How can a helix grip a surface of β-strands and loops where acidic side chains surround only a little exposed hydrophobic area? Charged groups are already well solvated, so a binder must repay the water it displaces with well-placed partners and close packing. This is the problem posed by a site on GreA, a transcription elongation factor from Pseudomonadota.

Target sequence: MSVQRYPMTQEGALLIKAELESLKNVERRRIIQAIAESRLLGDLKENAEYHAAKEEQGFIEGRINELEAKLSAAQIIDITSVENDGKVIFGATVTLVRTDLETGDEKIERYKIVGDDEVNIRANKISFNSPLARAIIGKMKKNTVEVNTPSGDIEYYIDQVEYI

Starting minibinder, 90 residues: GLSEAFDPNTELGRLNIEIRELKRRVGKPARQTRFGLKDIQEIKQEQGDTPAAIAKINEIIAKIKAHIAEVARLTPKLMVVIAKKIAVEQ

Predicted starting complex, target first:
């Protein structure tokens, strides 16, 4: 495969498109105006406002290029279009009972399996490439898996699988 | 520290290793029993008393019975090793 495509959730694609819209239609125009206005302040070589504006322009254009590349490489997956038979797949939201096999501690965790560019620990979005996701993708609701980590062995029971 | 507590060259370390292994062996079927009981409850709530639901529930009950039997088999073994550890610590 000469072009590597990465899965991306439909929500993730929409968020990137919204950021691109803002960058292209608002931020790019703002910084062009700021550069033009800073030129009216004097010698461009020594003009701190001009040089700061040029630096920001570079950041804006770099971010646009980065996001366009991500969308171009993306395979967008709409999990809600798939019939839920209890299988853990990309884009699924899973509820897990985590047991630390060294301590016996148990807790309930809920994650959405997303693309690498969509990871958000605070929103419980984990990469499909993470060790946990790799262990549970392809498994069924009610299955149990064991994950070996540097800090000890963990057992996960797949309590719920939602395509939301 | 922790590696010393599980030193296989000492009697106490060997007992600690055996206790840890037995605790894992007891813990899994105990958890599977609890998960199976929850699964039964969910089937009853979602599907009621249809023949298909009853068949699924009976399969889970058979697994639960096997898990309970395994806990019952292993628990005395664990208690014996714990008693040996207590005796060694005196």
């Amino acid at each position: 495969m000469s072009v590597q495509r990465y899965p991306m959730t439909q929500e993730g694609a929409l968020l990137i498109k919204a950021e691109l819209e803002s960058l292209k239609n608002v931020e790019r125009r703002r910084i062009i105006q700021a550069i033009a206005e800073s030129r009216l302040l004097g010698d461009l070589k020594e003009n701190a406002e001009y040089h700061a504006a040029k630096e920001e322009q570079g950041f804006i254009e770099g971010r646009i290029n980065e996001l366009e590349a991500k969308l171009s490489a993306a395979q967008i997956i709409d999990i809600t279009s798939v019939e839920n038979d209890g299988k853990v797949i990309f884009g699924a939201t899973v509820t897990l009972v985590r047991t630390d096999l060294e301590t016996g501690d148990e807790k309930i965790e809920r994650y959405k399996i997303v693309g690498d560019d969509e990871v958000n620990i605070r929103a419980n979005k984990i990469s499909f490439n993470s060790p946990l996701a790799r262990a549970i993708i392809g498994k069924m609701k009610k299955n149990t898996v064991e994950v070996n980590t540097p800090s000890g062995d963990i057992e996960y029971y797949i309590d719920q699988v939602e395509y939301i | 520290g922790l590696s010393e507590a599980f030193d296989p060259n000492t009697e106490l370390g060997r007992l600690n290793i055996e206790i840890r292994e037995l605790k894992r062996r007891v813990g899994k079927p105990a958890r599977q029993t609890r998960f199976g009981l929850k699964d039964i409850q969910e089937i009853k709530q979602e599907q009621g008393d249809t023949p298909a639901a009853i068949a699924k529930i009976n399969e889970i009950i058979a697994k639960i019975k096997a898990h309970i039997a395994e806990v019952a088999r292993l628990t005395p073994k664990l208690m014996v090793v714990i008693a040996k550890k207590i005796a060694v610590e005196q």

All structures and effects on binding described here come from computation, not experiment.

The binder meets GreA through its second helix. Its Arg24 forms salt bridges with target Glu102 and Asp153, Arg31 with Glu155, Arg34 with Glu106, Lys38 with Asp159, and Glu42 with Lys142. Binder Gln32 hydrogen-bonds to target Thr144, Phe35 rests on Val97 and Tyr157, and Asp39 lies against Lys142. Each trial mutates the template, the best design so far, and is judged against it.

Trial 1 makes Arg20His, which is expected to leave binding about the same. On helix 2, the arginine only grazes target Glu102, whereas histidine packs against it and forms a hydrogen bond. That gain may merely offset the lost attraction of a positive charge. The template keeps Arg20.

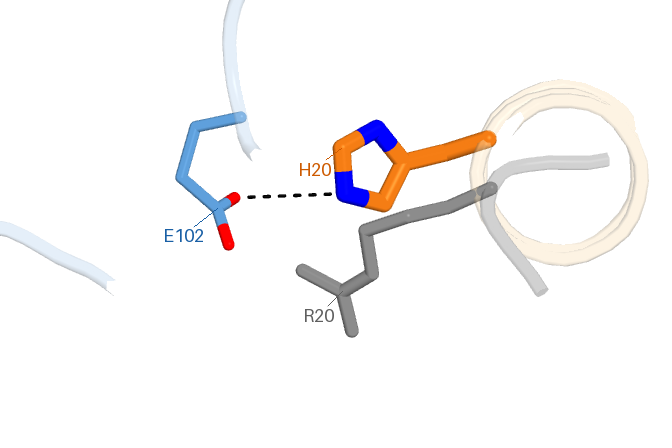
Arg20His beside target Glu102, with the old side chain gray, the new one orange and the target residue blue. These views use one predicted model apiece and draw its polar contacts as dashes; only those that persist from model to model count as bonds in the text.

In trial 2, Phe35Val is expected to hurt greatly. The phenyl ring covers target Val97 and Tyr157, and with valine no bound arrangement can be predicted reliably. A short, β-branched side chain probably cannot span this patch, and it also suits a helix less well.

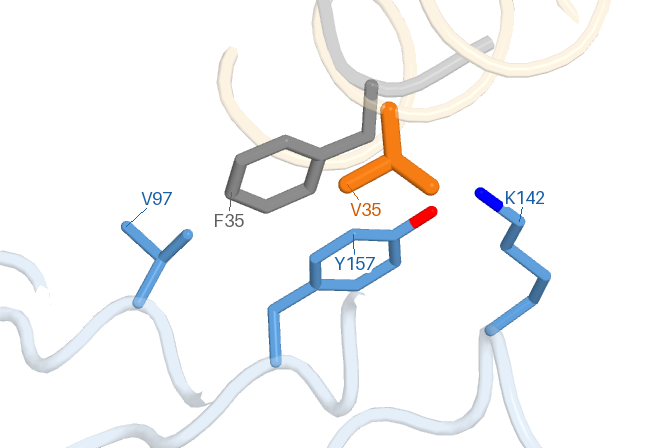
Phe35Val laid onto the template's pose, with target Val97, Lys142 and Tyr157.

Trial 3 combines Arg34Tyr and Asp39Tyr, a pair expected to hurt badly. The binder's placement becomes uncertain. Tyrosine cannot replace the salt bridge from Arg34 to target Glu106, but the new ring beside target Lys142 could also be responsible.

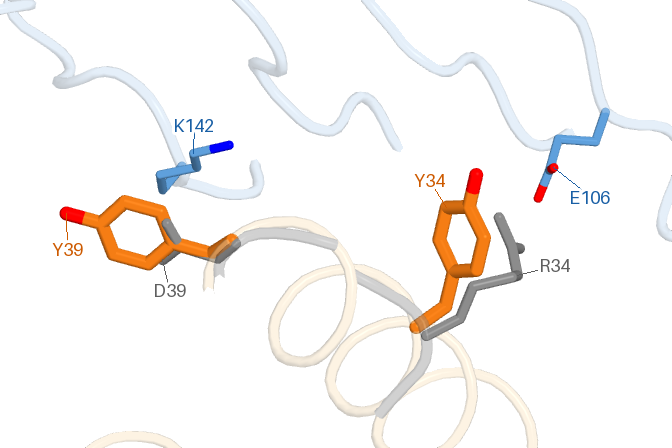
Arg34Tyr and Asp39Tyr overlaid on the template's pose, with target Glu106 and Lys142.

Ser3Ala and Asp39Glu, in trial 4, are expected to help, and both enter the template. Position 3, in helix 1, has no lasting contact with GreA before or after, while both acids at 39 lie against target Lys142. Glutamate's extra methylene may fit the lysine better, and both mutations generally favor helix, but the contacts do not settle the cause.

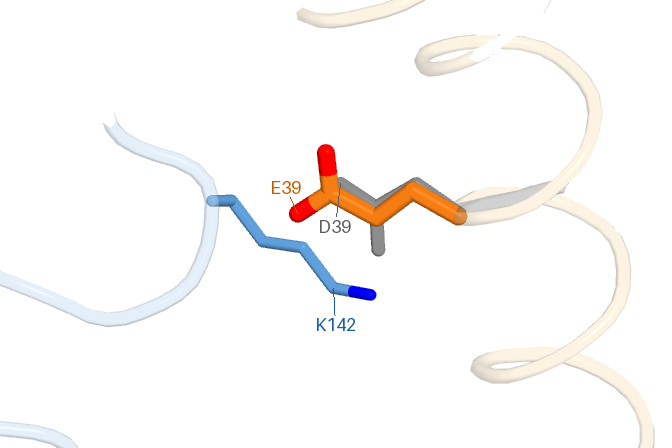
Asp39Glu beside target Lys142.

Trial 5 brings Glu21Thr, Lys28His and His67Asn, which together are expected to help. Lys28 only brushes target Glu155, whereas His28 hydrogen-bonds to it. Positions 21, in helix 2, and 67, in helix 3, hold no steady contact in either form. The new bond is a plausible cause, although removing a negative charge at 21 could also suit an acidic target. All three are carried forward.

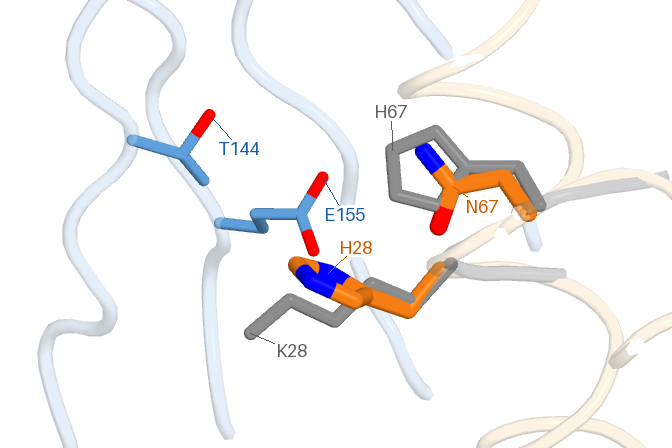
Lys28His and His67Asn, with target Thr144 and Glu155.

Trial 6 makes Glu39Trp alone, and it is expected to help. Both residues pack against target Lys142. A lysine has four methylenes beneath its charge, and the broad indole may cover them better than glutamate does, perhaps adding a cation–π attraction. Trp39 joins the template.

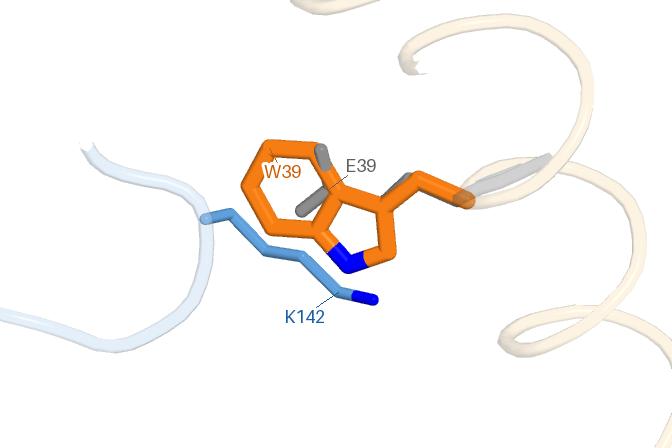
Glu39Trp beside target Lys142.

In trial 7, Arg31Met with Arg34Glu is expected to hurt severely, and no dependable complex emerges. Arg31 leans on target Thr99 while pairing with Glu155, and methionine could imitate only the packing. Glutamate at 34 would face target Glu106 with a like charge. Either change could account for the loss.

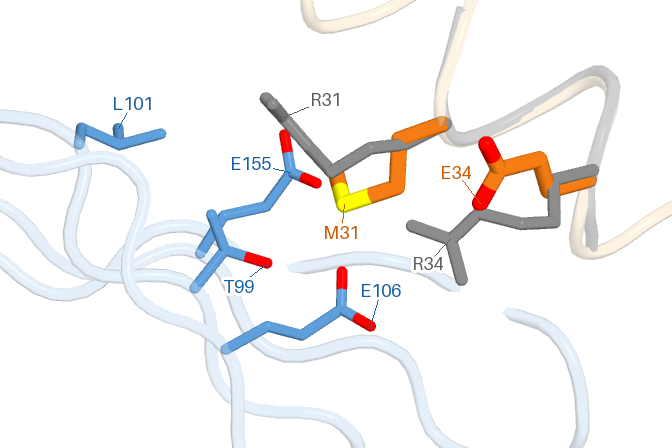
Arg31Met and Arg34Glu laid onto the template's pose, with target Thr99, Leu101, Glu106 and Glu155.

Phe35Ile and Lys38Ile make up trial 8 and are expected to hurt greatly. They remove the ring on target Val97 and Tyr157 and the charge paired with Asp159, leaving the binding geometry unresolved. Isoleucine is β-branched like valine, so position 35 is a likely culprit, though it is not isolated here.

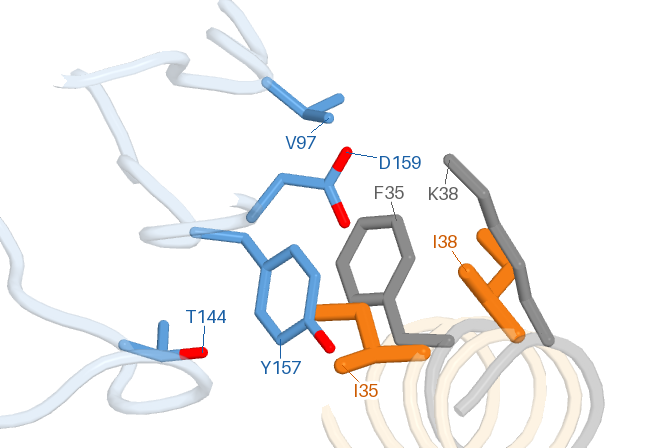
Phe35Ile and Lys38Ile overlaid on the template's pose, with target Val97, Thr144, Tyr157 and Asp159.

Trial 9 tests Phe35Met, which is expected to hurt sharply. Methionine is hydrophobic, unbranched and comfortable in a helix, yet the binder no longer settles convincingly on GreA. Target Val97 and Tyr157 therefore seem to call for a flat, rigid ring.

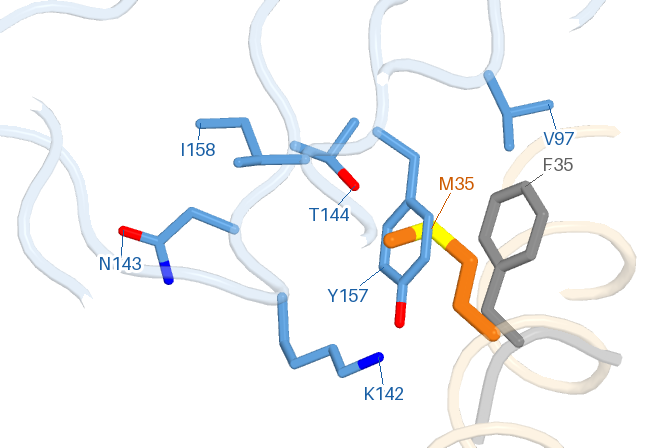
Phe35Met laid onto the template's pose, among target residues including Val97, Thr144 and Tyr157.

Trial 10 joins Phe35Leu, Lys38Thr and Glu42Gln, and the set is expected to hurt badly. No trustworthy placement remains. Besides the ring at 35, the binder gives up the charges that pair Lys38 with target Asp159 and Glu42 with target Lys142, so the damage cannot be apportioned.

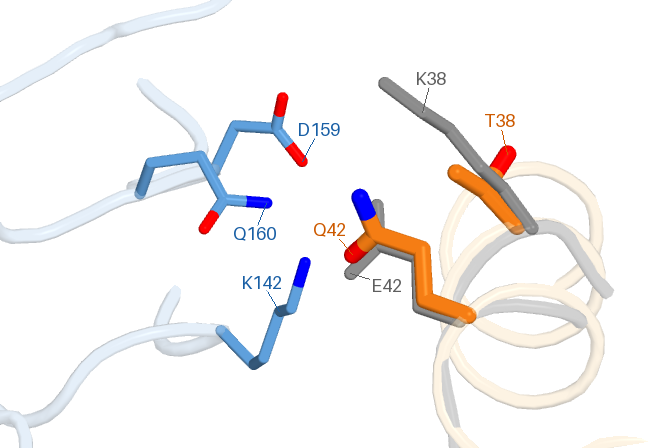
Lys38Thr and Glu42Gln overlaid on the template's pose, with target Lys142, Asp159 and Gln160.

From Pro29Ala, Lys38Ala and Arg73Glu, in trial 11, little change is expected. Positions 29, in helix 2, and 73, in helix 3, make no persistent target contact either way. Ala38 loses the salt bridge to target Asp159, while binder Glu42 gains one with target Lys141. Lys38 thus appears dispensable in this setting, possibly because the new pair compensates. The template stays as it is.

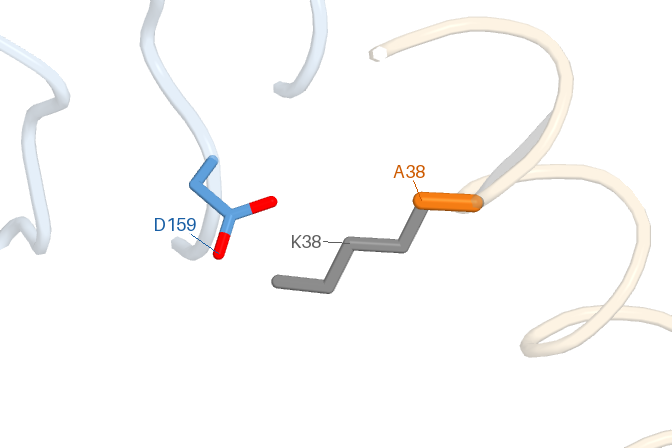
Lys38Ala beside target Asp159.

In trial 12, Arg34Asn and Glu42Gln are expected to hurt greatly. Neutral amides replace the partners of target Glu106 and Lys142, and the model cannot place the binder with assurance. Amides still hydrogen-bond, which suggests that charge, or arginine's reach, matters at one or both positions.

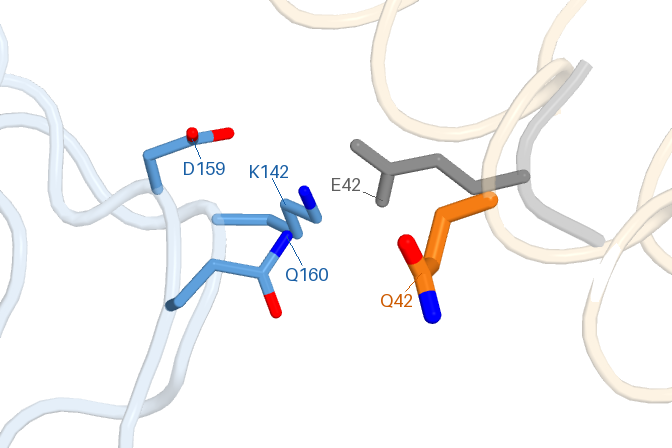
Glu42Gln laid onto the template's pose, with target Lys142, Asp159 and Gln160.

Glu42Gly, the sole mutation of trial 13, is expected to hurt severely. In the template, Glu42 sits near the like charge of target Asp159, but it also pairs with Lys142 and hydrogen-bonds to Gln160. With glycine, the complex becomes uncertain. Those bonds may outweigh the repulsion, and glycine may also loosen the helix.

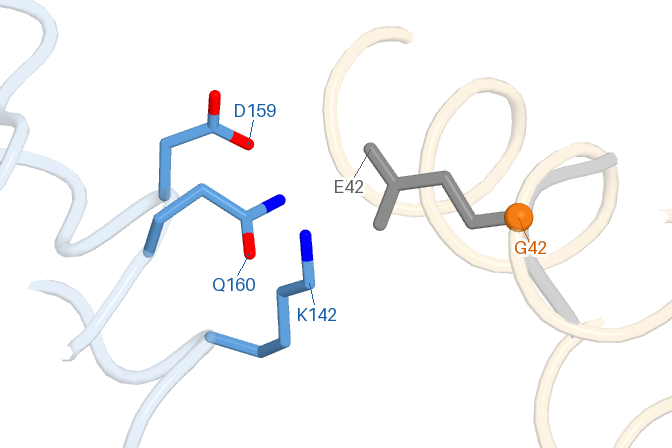
Glu42Gly overlaid on the template's pose, with target Lys142, Asp159 and Gln160.

Trial 14 introduces Arg24Ile and Arg31Leu, which are expected to hurt a great deal. Neither hydrocarbon can replace the salt bridges to target Glu102, Asp153 and Glu155, and no reliable binding mode is found. Covering those carboxylates without a countercharge is probably costly.

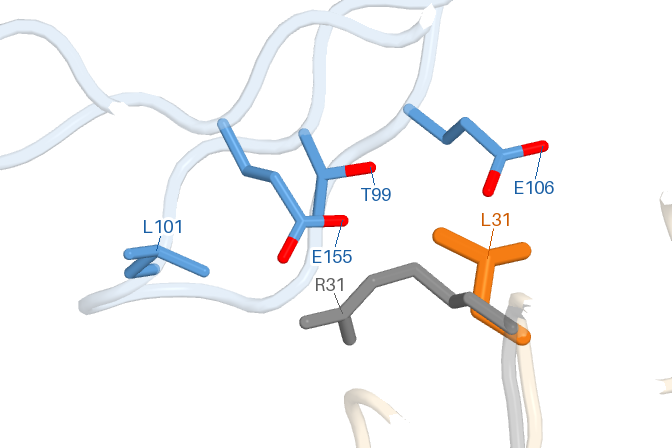
Arg31Leu laid onto the template's pose, with target Thr99, Leu101, Glu106 and Glu155.

In trial 15, His28Lys, Phe35Tyr and Trp39Asp are expected to hurt. Lys28 loses the hydrogen bond to target Glu155, Asp39 still lies against Lys142, and Tyr35 keeps the packing on Val97 and Tyr157. Returning 28 and 39 to their starting residues could explain the decline, so tyrosine's own effect is unknown.

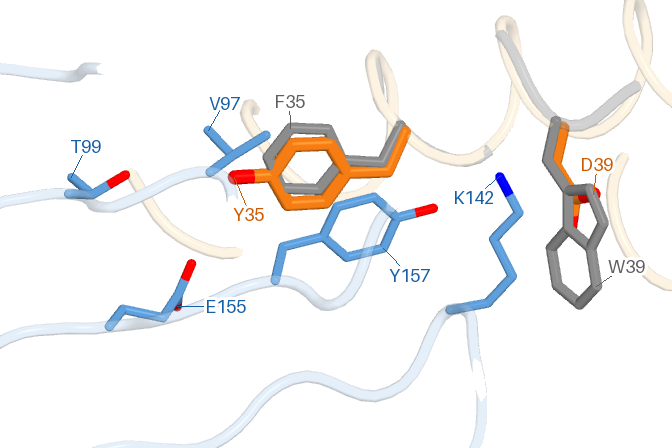
Phe35Tyr and Trp39Asp, among target residues including Val97, Lys142 and Tyr157.

Trial 16 pairs Arg20Gln with Trp39Tyr and is expected to hurt greatly. Gln20 still skims target Glu102 and Tyr39 still meets Lys142, but binder Arg24 loses its salt bridge to Glu102. That indirect loss, the reduced positive charge and the smaller ring may each contribute.

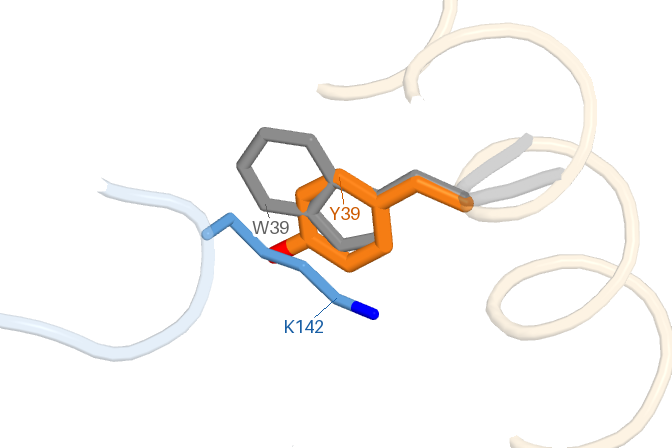
Trp39Tyr beside target Lys142.

His28Tyr, Gln32Glu and Lys38Asn, in trial 17, are expected to hurt badly. Tyr28 trades the hydrogen bond to target Glu155 for packing against it and Thr144, while Glu32 keeps the bond to Thr144. Asn38 lets go of target Asp159, and binder Glu42 picks up Lys141. Since trial 11 tolerates a similar exchange, suspicion falls on the lost histidine bond and on the added negative charge facing an acidic surface.

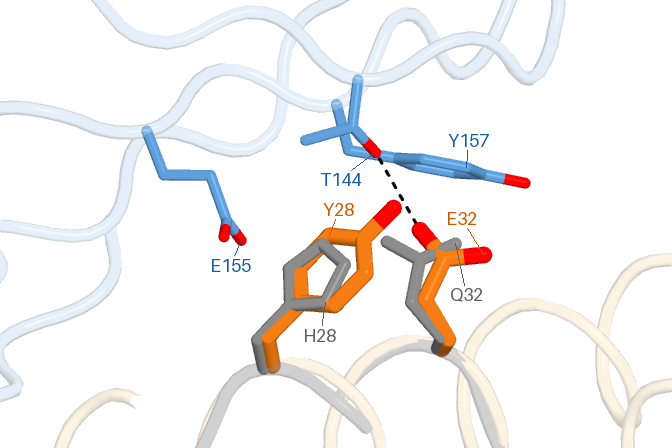
His28Tyr and Gln32Glu, with target Thr144, Glu155 and Tyr157.

The best design is the template from trial 6, predicted to bind far better than the start. It carries Ser3Ala, Glu21Thr, Lys28His, Asp39Trp and His67Asn.

Final sequence: GLAEAFDPNTELGRLNIEIRTLKRRVGHPARQTRFGLKWIQEIKQEQGDTPAAIAKINEIIAKIKANIAEVARLTPKLMVVIAKKIAVEQ

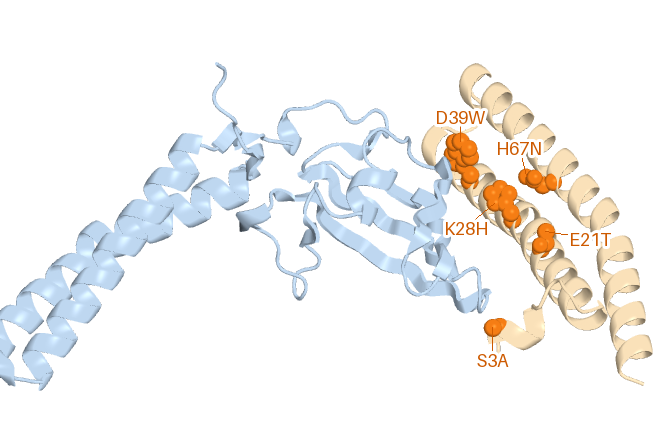
The final complex, with GreA pale blue, the binder pale orange and side chains that differ from the start as orange spheres.

The predictions favor a helix with an aromatic center and matched charges on either side. At the center, binder Phe35 covers target Val97 and Tyr157, and Trp39 lies against target Lys142. Arginines at 24, 31 and 34 answer the target's acids, although their importance is inferred only from combined mutations. His28 and Gln32 supply hydrogen bonds to target Glu155 and Thr144, and Glu42 engages target Lys142 and Gln160. Binder positions 20 and 38 appear to allow some variation. The changes to avoid are a nonaromatic side chain at 35, glycine at 42, and combinations that strip away those arginines or point new carboxylates at GreA's acidic residues.